Mutating a minibinder against a Nitrospinaceae PBP domain-containing protein

The target is a PBP domain-containing protein from Nitrospinaceae.

Target sequence: MMTKHLVMGFVLIVLFASNSYGEPIVFIVNKDNPIASISNSGIQKIFLKKIKRWDSGEKAVPINLYNNTLVKRDFVSSILGMILHEYDQYWLGVKQRTGETEPRVVKSSKFVLKIVSVNKEAIGYLPEKYFNKLGRSSREKIKVVGIAR

Starting binder sequence: MSILDYLEEASFDFIYYMLKLQSLEEVLESLKQDLIEDGVSEDEIDIAIRAYKRAFEKAIRARRSQ

Modelled complex:
């Protein structure tokens, strides 16, 4: 009488465990940054400030978004393997131990784009949908170095 | 739509950061283009840019005096 619910629920969980329901995330740097690509692990290390410099020796400048953006939640989940509460606790712990804070936080994807367009050492992330709508002048100032699906 | 919404603490900190990278004129032009893209009227854009410039100049003076 009730066993059908348990079997269907288990099968659905298994079938969709590998699927991402978040929008793909595009990682961008300035067009003049010499890197061509970066792994998800490399992105994680930069955004957790475990790696603070590009291979060139220049300071890496990760640009974050407010917690109330969908792309921030998707980034924290897919790249950092956290939910937002765990993310906030991580940075609270880091601040208490070392005084470091999370990367510079901006309000929206347009501000991420503006910083990356003019700061050679910046790395940011955008929803793929937002990136795909960019005109040529905006695209010419940046390049894609990673995608998280 | 309102320029005052752009002047939230995070937005103000953003503009100060951008001024380390660009001139004030370049920052204000970028803001103007954003408002044009958002469909803000030219009259409202002019008002917003003057208010933003004044608020930013006041913040620069306050930081130098402190």
């Amino acid at each position: 009488m009730m066993t059908k619910h348990l079997v269907m629920g288990f099968v659905l969980i298994v079938l969709f465990a590998s699927n991402s329901y978040g929008e793909p995330i595009v990682f961008i740097v300035n067009k003049d940054n010499p890197i061509a690509s970066i792994s998800n692990s490399g992105i994680q290390k930069i955004f957790l400030k475990k790696i603070k410099r590009w291979d060139s020796g220049e300071k890496a400048v990760p640009i974050n978004l407010y917690n109330n953006t969908l792309v921030k939640r998707d980034f924290v989940s897919s790249i950092l393997g956290m939910i937002l509460h765990e993310y906030d606790q991580y940075w609270l712990g880091v601040k208490q131990r070392t005084g470091e804070t999370e990367p510079r936080v901006v309000k929206s994807s347009k501000f991420v784009l503006k910083i990356v367009s003019v700061n050679k050492e910046a790395i940011g992330y955008l929803p793929e949908k937002y990136f795909n709508k960019l005109g040529r002048s905006s695209r010419e100032k940046i390049k894609v170095v990673g995608i998280a699906r | 739509m309102s320029i005052l919404d752009y002047l939230e603490e995070a937005s103000f900190d953003f503009i100060y950061y951008m001024l380390k990278l660009q001139s004030l004129e370049e920052v204000l032009e970028s803001l103007k283009q954003d408002l044009i893209e958002d469909g803000v009227s030219e009259d409202e854009i002019d008002i917003a840019i003057r208010a933003y410039k004044r608020a930013f100049e006041k913040a620069i003076r306050a930081r130098r005096s402190q």

All structures and outcomes described here are computed, and none has been measured in an experiment.

The first mutant, Y17F/D38A, comes out behind the starting design in the prediction. In the starting binder, Y17 on helix 2 rests against target R104 and I115 and hydrogen bonds to target N119, while D38 on helix 3 forms a salt bridge with target K110. Phenylalanine keeps the ring but lacks the hydroxyl, and alanine has no charge to offer a lysine. The mutant cannot be placed on the target with confidence, and either loss could be responsible. The starting sequence remains the working design.

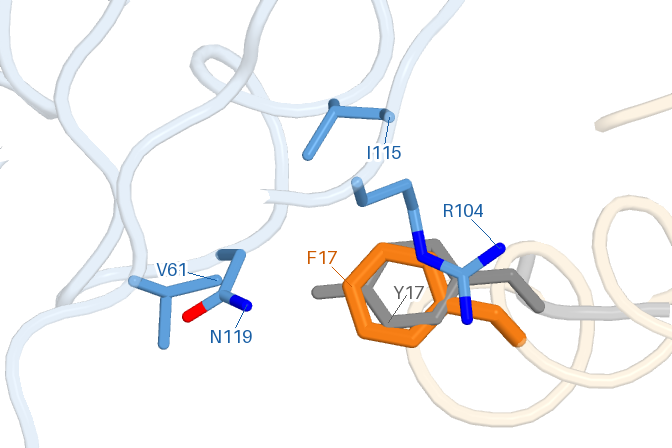
Y17F laid onto the earlier design's pose near target V61, R104, I115 and N119, with the old side chain gray, the new one orange and target residues blue. Here and below, any dashes link polar atoms that lie close in one sampled model; the text follows the consensus of the predictions, so the two can differ.

With Y6L, the modelled interaction gets weaker. Binder Y6, on helix 1, only grazes target K110 and F111, yet with leucine there the model finds no reliable binding arrangement. Such light contacts do little to explain the result. The tyrosine may help hold the binder's own helices in place, and it is kept.

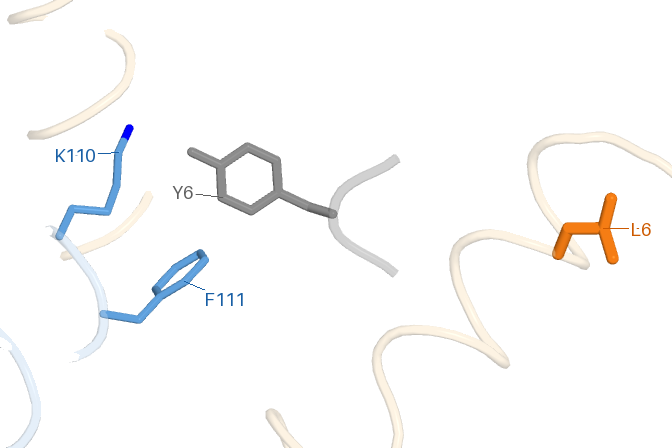
Y6L laid onto the earlier design's pose, with target K110 and F111.

Y17N falls behind the working design in the prediction. Asparagine can form hydrogen bonds, but it is much shorter than the binder's tyrosine and has no ring to lay against target R104 and I115. No dependable pose emerges. Because this mutation is made alone, it suggests that a polar group at position 17 is not enough without tyrosine's reach and flat surface.

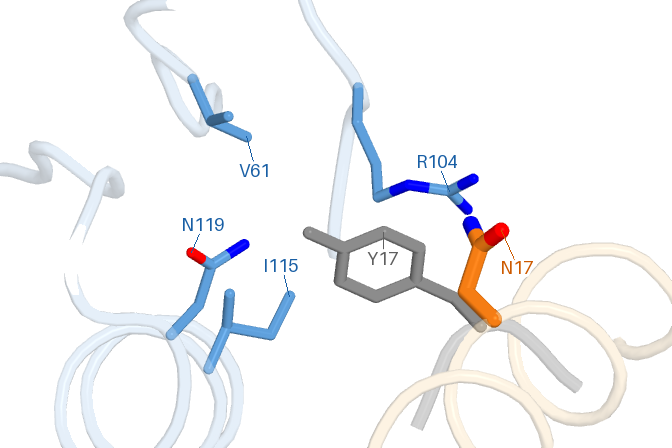
Y17N on the earlier design's pose, beside target V61, R104, I115 and N119.

For E8G/S30I, the modelled interaction weakens. Binder E8, on helix 1, has only a marginal contact with target K107, whereas S30, on helix 3, hydrogen bonds to target K114. The side chain of isoleucine cannot make that bond, and glycine tends to loosen a helix. The mutant's position on the target is uncertain and the two effects cannot be separated. Both mutations are dropped.

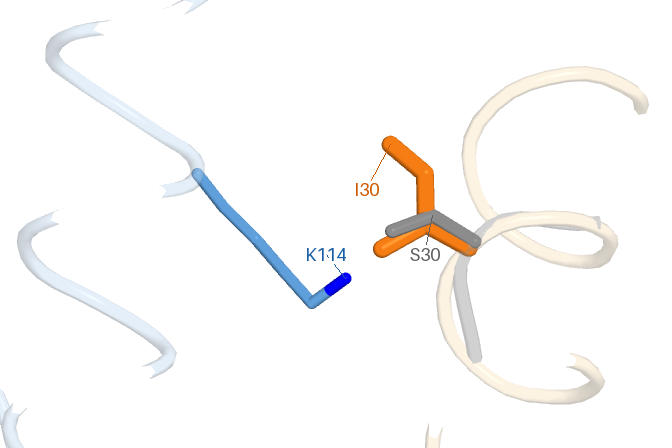
S30I superimposed on the earlier design's pose, next to target K114.

F14D/M18F comes out behind in the prediction. Both positions are on binder helix 2, where F14 lies against target F111, K114 and I115, and M18 against K114, I115 and V118. Aspartate would bring a negative charge to a largely nonpolar patch, where shedding its water is costly, and phenylalanine would put a rigid ring where a flexible chain had fitted. Either might account for the lack of a trustworthy pose, and the working design is unchanged.

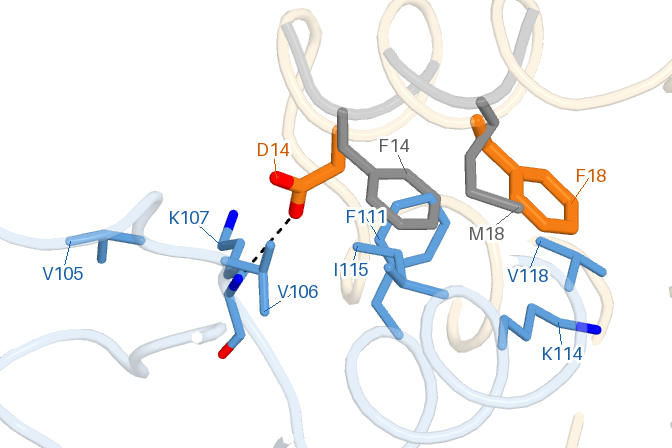
F14D and M18F with target V105, V106, K107, F111, K114, I115 and V118.

The modelled interaction is weaker for Y17H/S30R. Histidine is aromatic and polar, but probably too short to reproduce the bond from binder Y17 to target N119. Arginine replaces the serine that bonded to target K114, bringing a positive charge toward a residue that is already positive. These are only plausible causes, since the model does not settle on a complex. Neither mutation is kept.

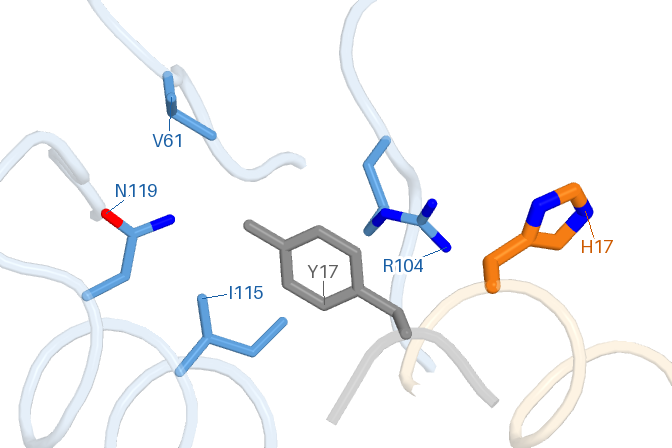
Y17H overlaid on the earlier design's pose, among target V61, R104, I115 and N119.

F14H/Y17R lands behind the working design in the prediction. It replaces both helix 2 rings that touch target I115. Histidine offers a more polar surface than F14 did, and arginine at binder position 17 would sit near target R104, where the two charges could repel. With no convincing placement to inspect, the loss cannot be assigned to one of them.

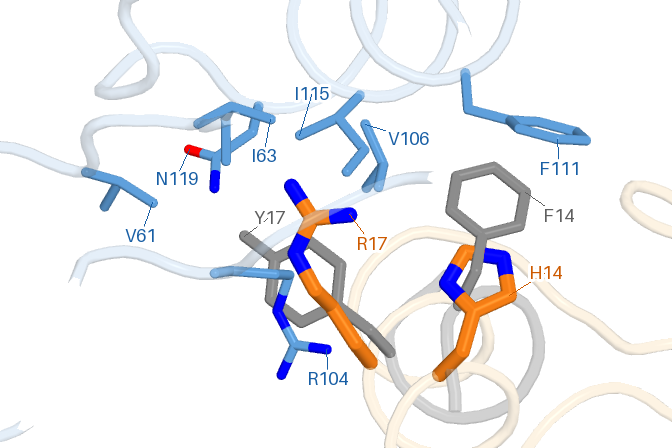
Y17R and F14H laid onto the earlier design's pose, with target V61, I63, R104, V106, F111, I115 and N119.

Y17F/S30Y gives a weaker modelled interaction. The mutant removes the binder hydroxyl that can bond to target N119, and moves the one that served target K114 to the end of a bulky ring. Its docking is unresolved, which fits a role for these hydrogen bonds. However, Y17F again comes with a second mutation, so the value of its hydroxyl alone is unknown. The starting sequence is still the working design.

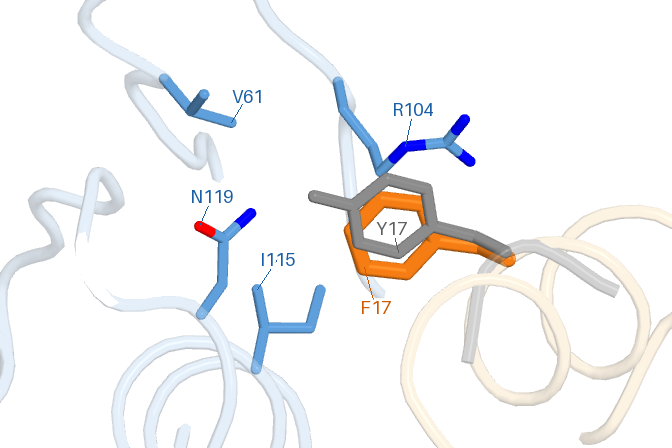
Y17F set on the earlier design's pose, near target V61, R104, I115 and N119.

A10F comes out about level in the prediction. Binder A10, in the loop before helix 2, has no consistent contact with the target, and the new phenylalanine reaches target F111. At the same time, binder M18 loses its contact with target V118. There appears to be room for a larger nonpolar group here, though the gain may be offset along the helix. The mutation is not carried forward.

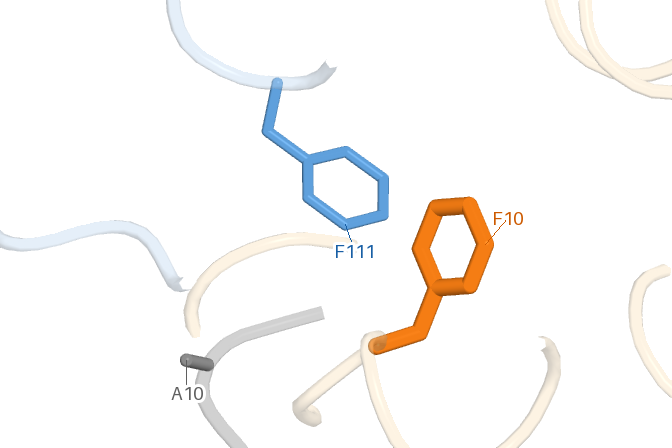
A10F beside target F111, with the old binder laid onto the new pose.

With S30Q/D34Y, the modelled interaction gets weaker. These two helix 3 residues share a partner: binder S30 hydrogen bonds to target K114, and D34 forms a salt bridge with it while also resting against target K110. Tyrosine removes the negative charge, and glutamine places its polar end farther out than serine does. The model cannot seat the mutant reliably, perhaps because both links to K114 are disturbed at once. The pair is discarded.

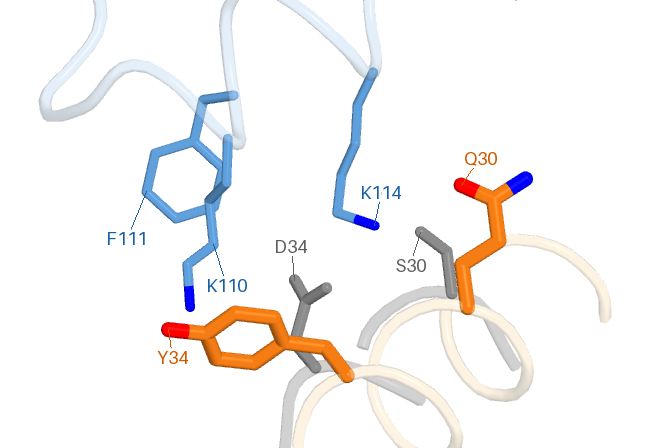
D34Y and S30Q on the earlier design's pose, facing target K110, F111 and K114.

F14H/D34N trails the working design in the prediction. Asparagine is close to aspartate in shape but neutral, so it cannot keep the salt bridge from binder D34 to target K114. Histidine also changes the surface that F14 presented to target F111, K114 and I115. No firm pose results. The charge at position 34 may matter, although this pair does not isolate it.

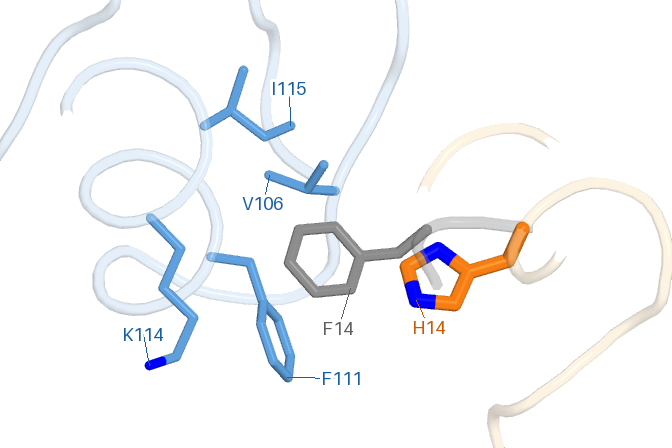
F14H laid onto the earlier design's pose, with target V106, F111, K114 and I115.

Y17M weakens the modelled interaction. Methionine is long and nonpolar enough to touch target I115, but it lacks a flat face for target R104 and is a poor hydrogen bond partner for target N119. The complex is left poorly defined. Together with Y17N, this suggests that binder position 17 depends on having a ring and a polar tip in the same side chain, and tyrosine stays.

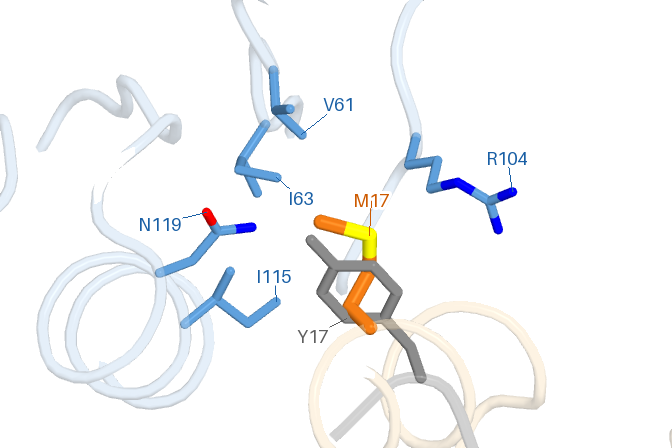
Y17M with target V61, I63, R104, I115 and N119.

S11D comes out ahead in the prediction. Binder S11, in the loop before helix 2, only brushes target K107, whereas aspartate forms a salt bridge with it. This part of the target is rich in lysines, and a short acidic side chain suits it. As the only mutation, S11D earns the credit, most likely through the new charge pair. This mutant becomes the working design.

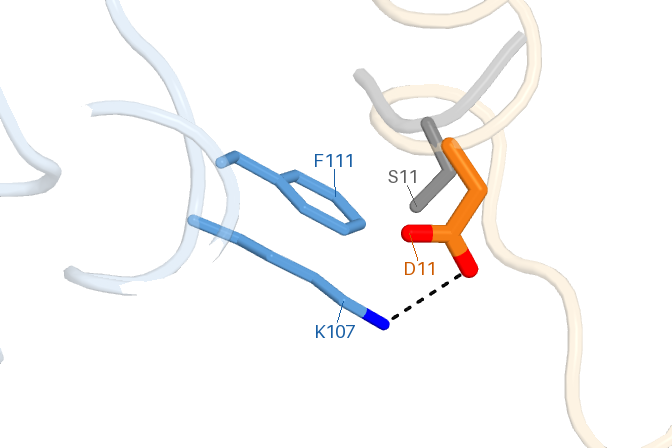
S11D with target K107 and F111.

For D11N/M18H, the modelled interaction gets much weaker. Asparagine removes the binder charge that had just paired with target K107, and histidine puts a polar ring where M18 lay against target I115 and K114. The model no longer finds a credible pose. Both changes could contribute to the large drop, and the working design keeps D11 and M18.

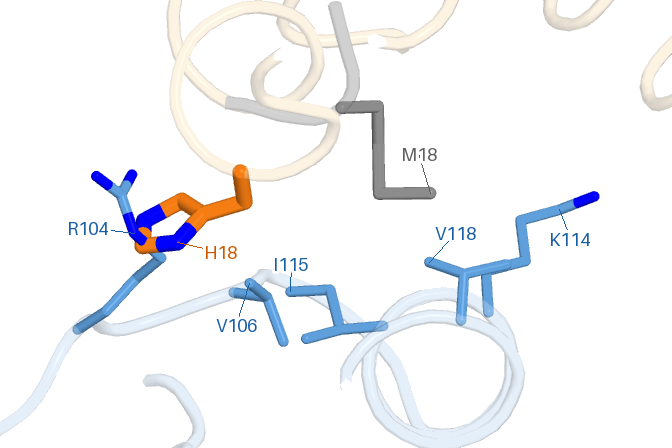
M18H overlaid on the earlier design's pose, near target R104, V106, K114, I115 and V118.

A10I/L21F comes out far ahead in the prediction. Isoleucine at binder position 10 reaches target F111, which alanine did not steadily touch. At the far end of helix 2, L21 contacts only target V118 in the working design, while phenylalanine spreads over both V118 and N119. Added nonpolar contact at the two ends of the helix plausibly holds it more firmly. Neither mutation is tested alone, and the level result for A10F shows that reaching F111 does not guarantee a gain. Both join S11D in the working design.

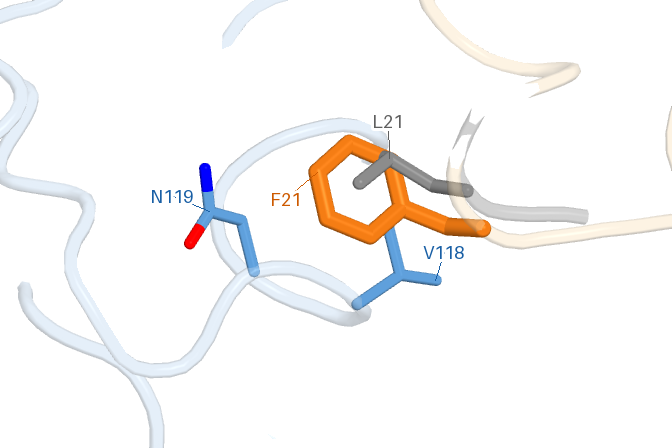
L21F beside target V118 and N119.

With F14S/I15V, the modelled interaction gets stronger. Binder F14 lay against target F111, K114 and I115, and the much smaller serine touches only F111. Next to it on helix 2, I15 had no regular target contact, and valine just skims F111. Elsewhere, binder D11 gains a hydrogen bond to the backbone of target K107 and a contact with F111, while binder M18 loses contact with target V118. One reading is that less bulk lets the neighboring loop settle closer to the target, though the share of each mutation is unknown. The large ring at position 14 is evidently dispensable in this setting, so the earlier losses with F14D and F14H may reflect those particular replacements, their partner mutations or the different background. Both mutations are carried forward.

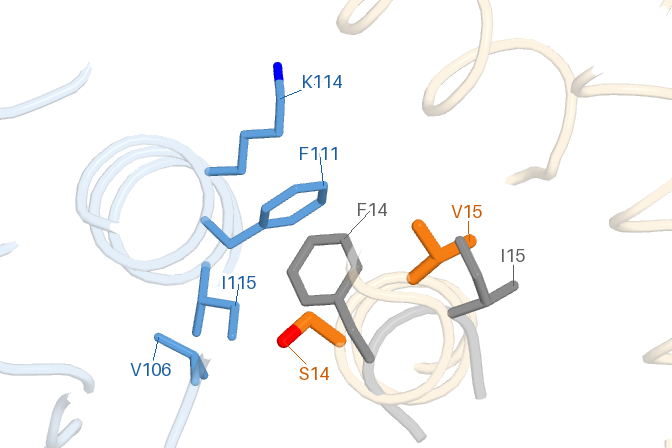
F14S and I15V with target V106, F111, K114 and I115.

Y16F leaves the modelled interaction essentially unchanged. Neither tyrosine nor phenylalanine at this helix 2 position makes a lasting contact with the target, so the hydroxyl probably has little to do at the interface. Binder K20 comes close to the similarly charged target R104 in the mutant, with no evident net effect. The working design keeps Y16.

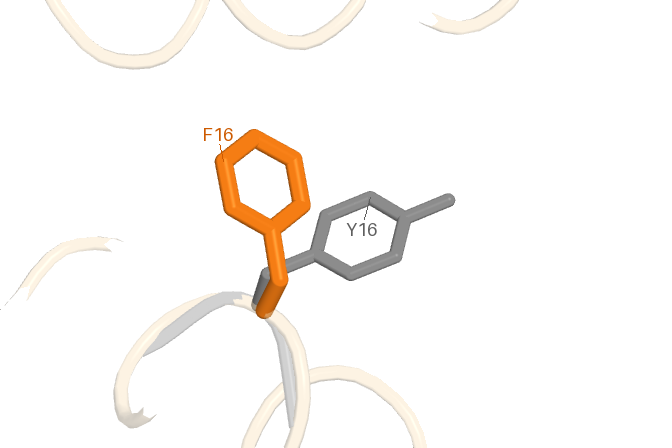
Y16F, with no target residue close enough to be drawn.

The best design overall carries A10I/S11D/F14S/I15V/L21F. It comes out far ahead of the starting design in the prediction, and its modelled interface is confident.

Final binder sequence: MSILDYLEEIDFDSVYYMLKFQSLEEVLESLKQDLIEDGVSEDEIDIAIRAYKRAFEKAIRARRSQ

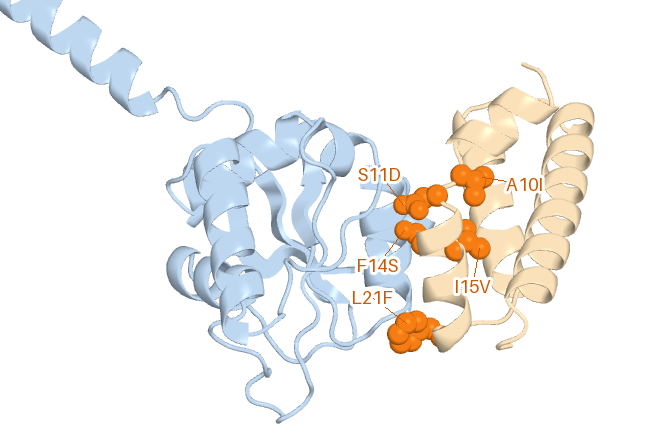
The whole final complex, with the target pale blue, the binder pale orange and the side chains that differ from the start shown as orange spheres.

The predictions favor a binder that covers the target's nonpolar strip of F111, I115 and V118 and supplies polar partners along its edges. The clearest requirement is tyrosine at binder position 17, lying against target R104 and I115 and bonding to N119. Around it, the favored design has flexible, nonpolar M18 on target K114 and I115, aromatic F21 on V118 and N119, Q22 on V118, and branched I10 on F111. Position 14 can be as small as serine, at least alongside V15.

For the target's lysines, the predictions favor short acidic or hydroxyl side chains. Binder D11 first pairs with the charge of target K107, and in the final design lies against that residue and bonds to its backbone. On helix 3, S30 hydrogen bonds to target K114, and D34 forms a salt bridge with it while touching K110. The starting salt bridges from binder D13 to target R104 and from D38 to K110 are not among the final contacts, so they seem less central.

The predictions argue against replacing binder Y17, and against shortening Y6 to leucine despite its slight contact with the target. Neutralizing D11 or D34, enlarging S30, placing a ring at 18, putting aspartate or histidine at 14, and bringing arginine near target R104 or K114 are also best avoided, though that evidence is less certain because each comes from a double mutant.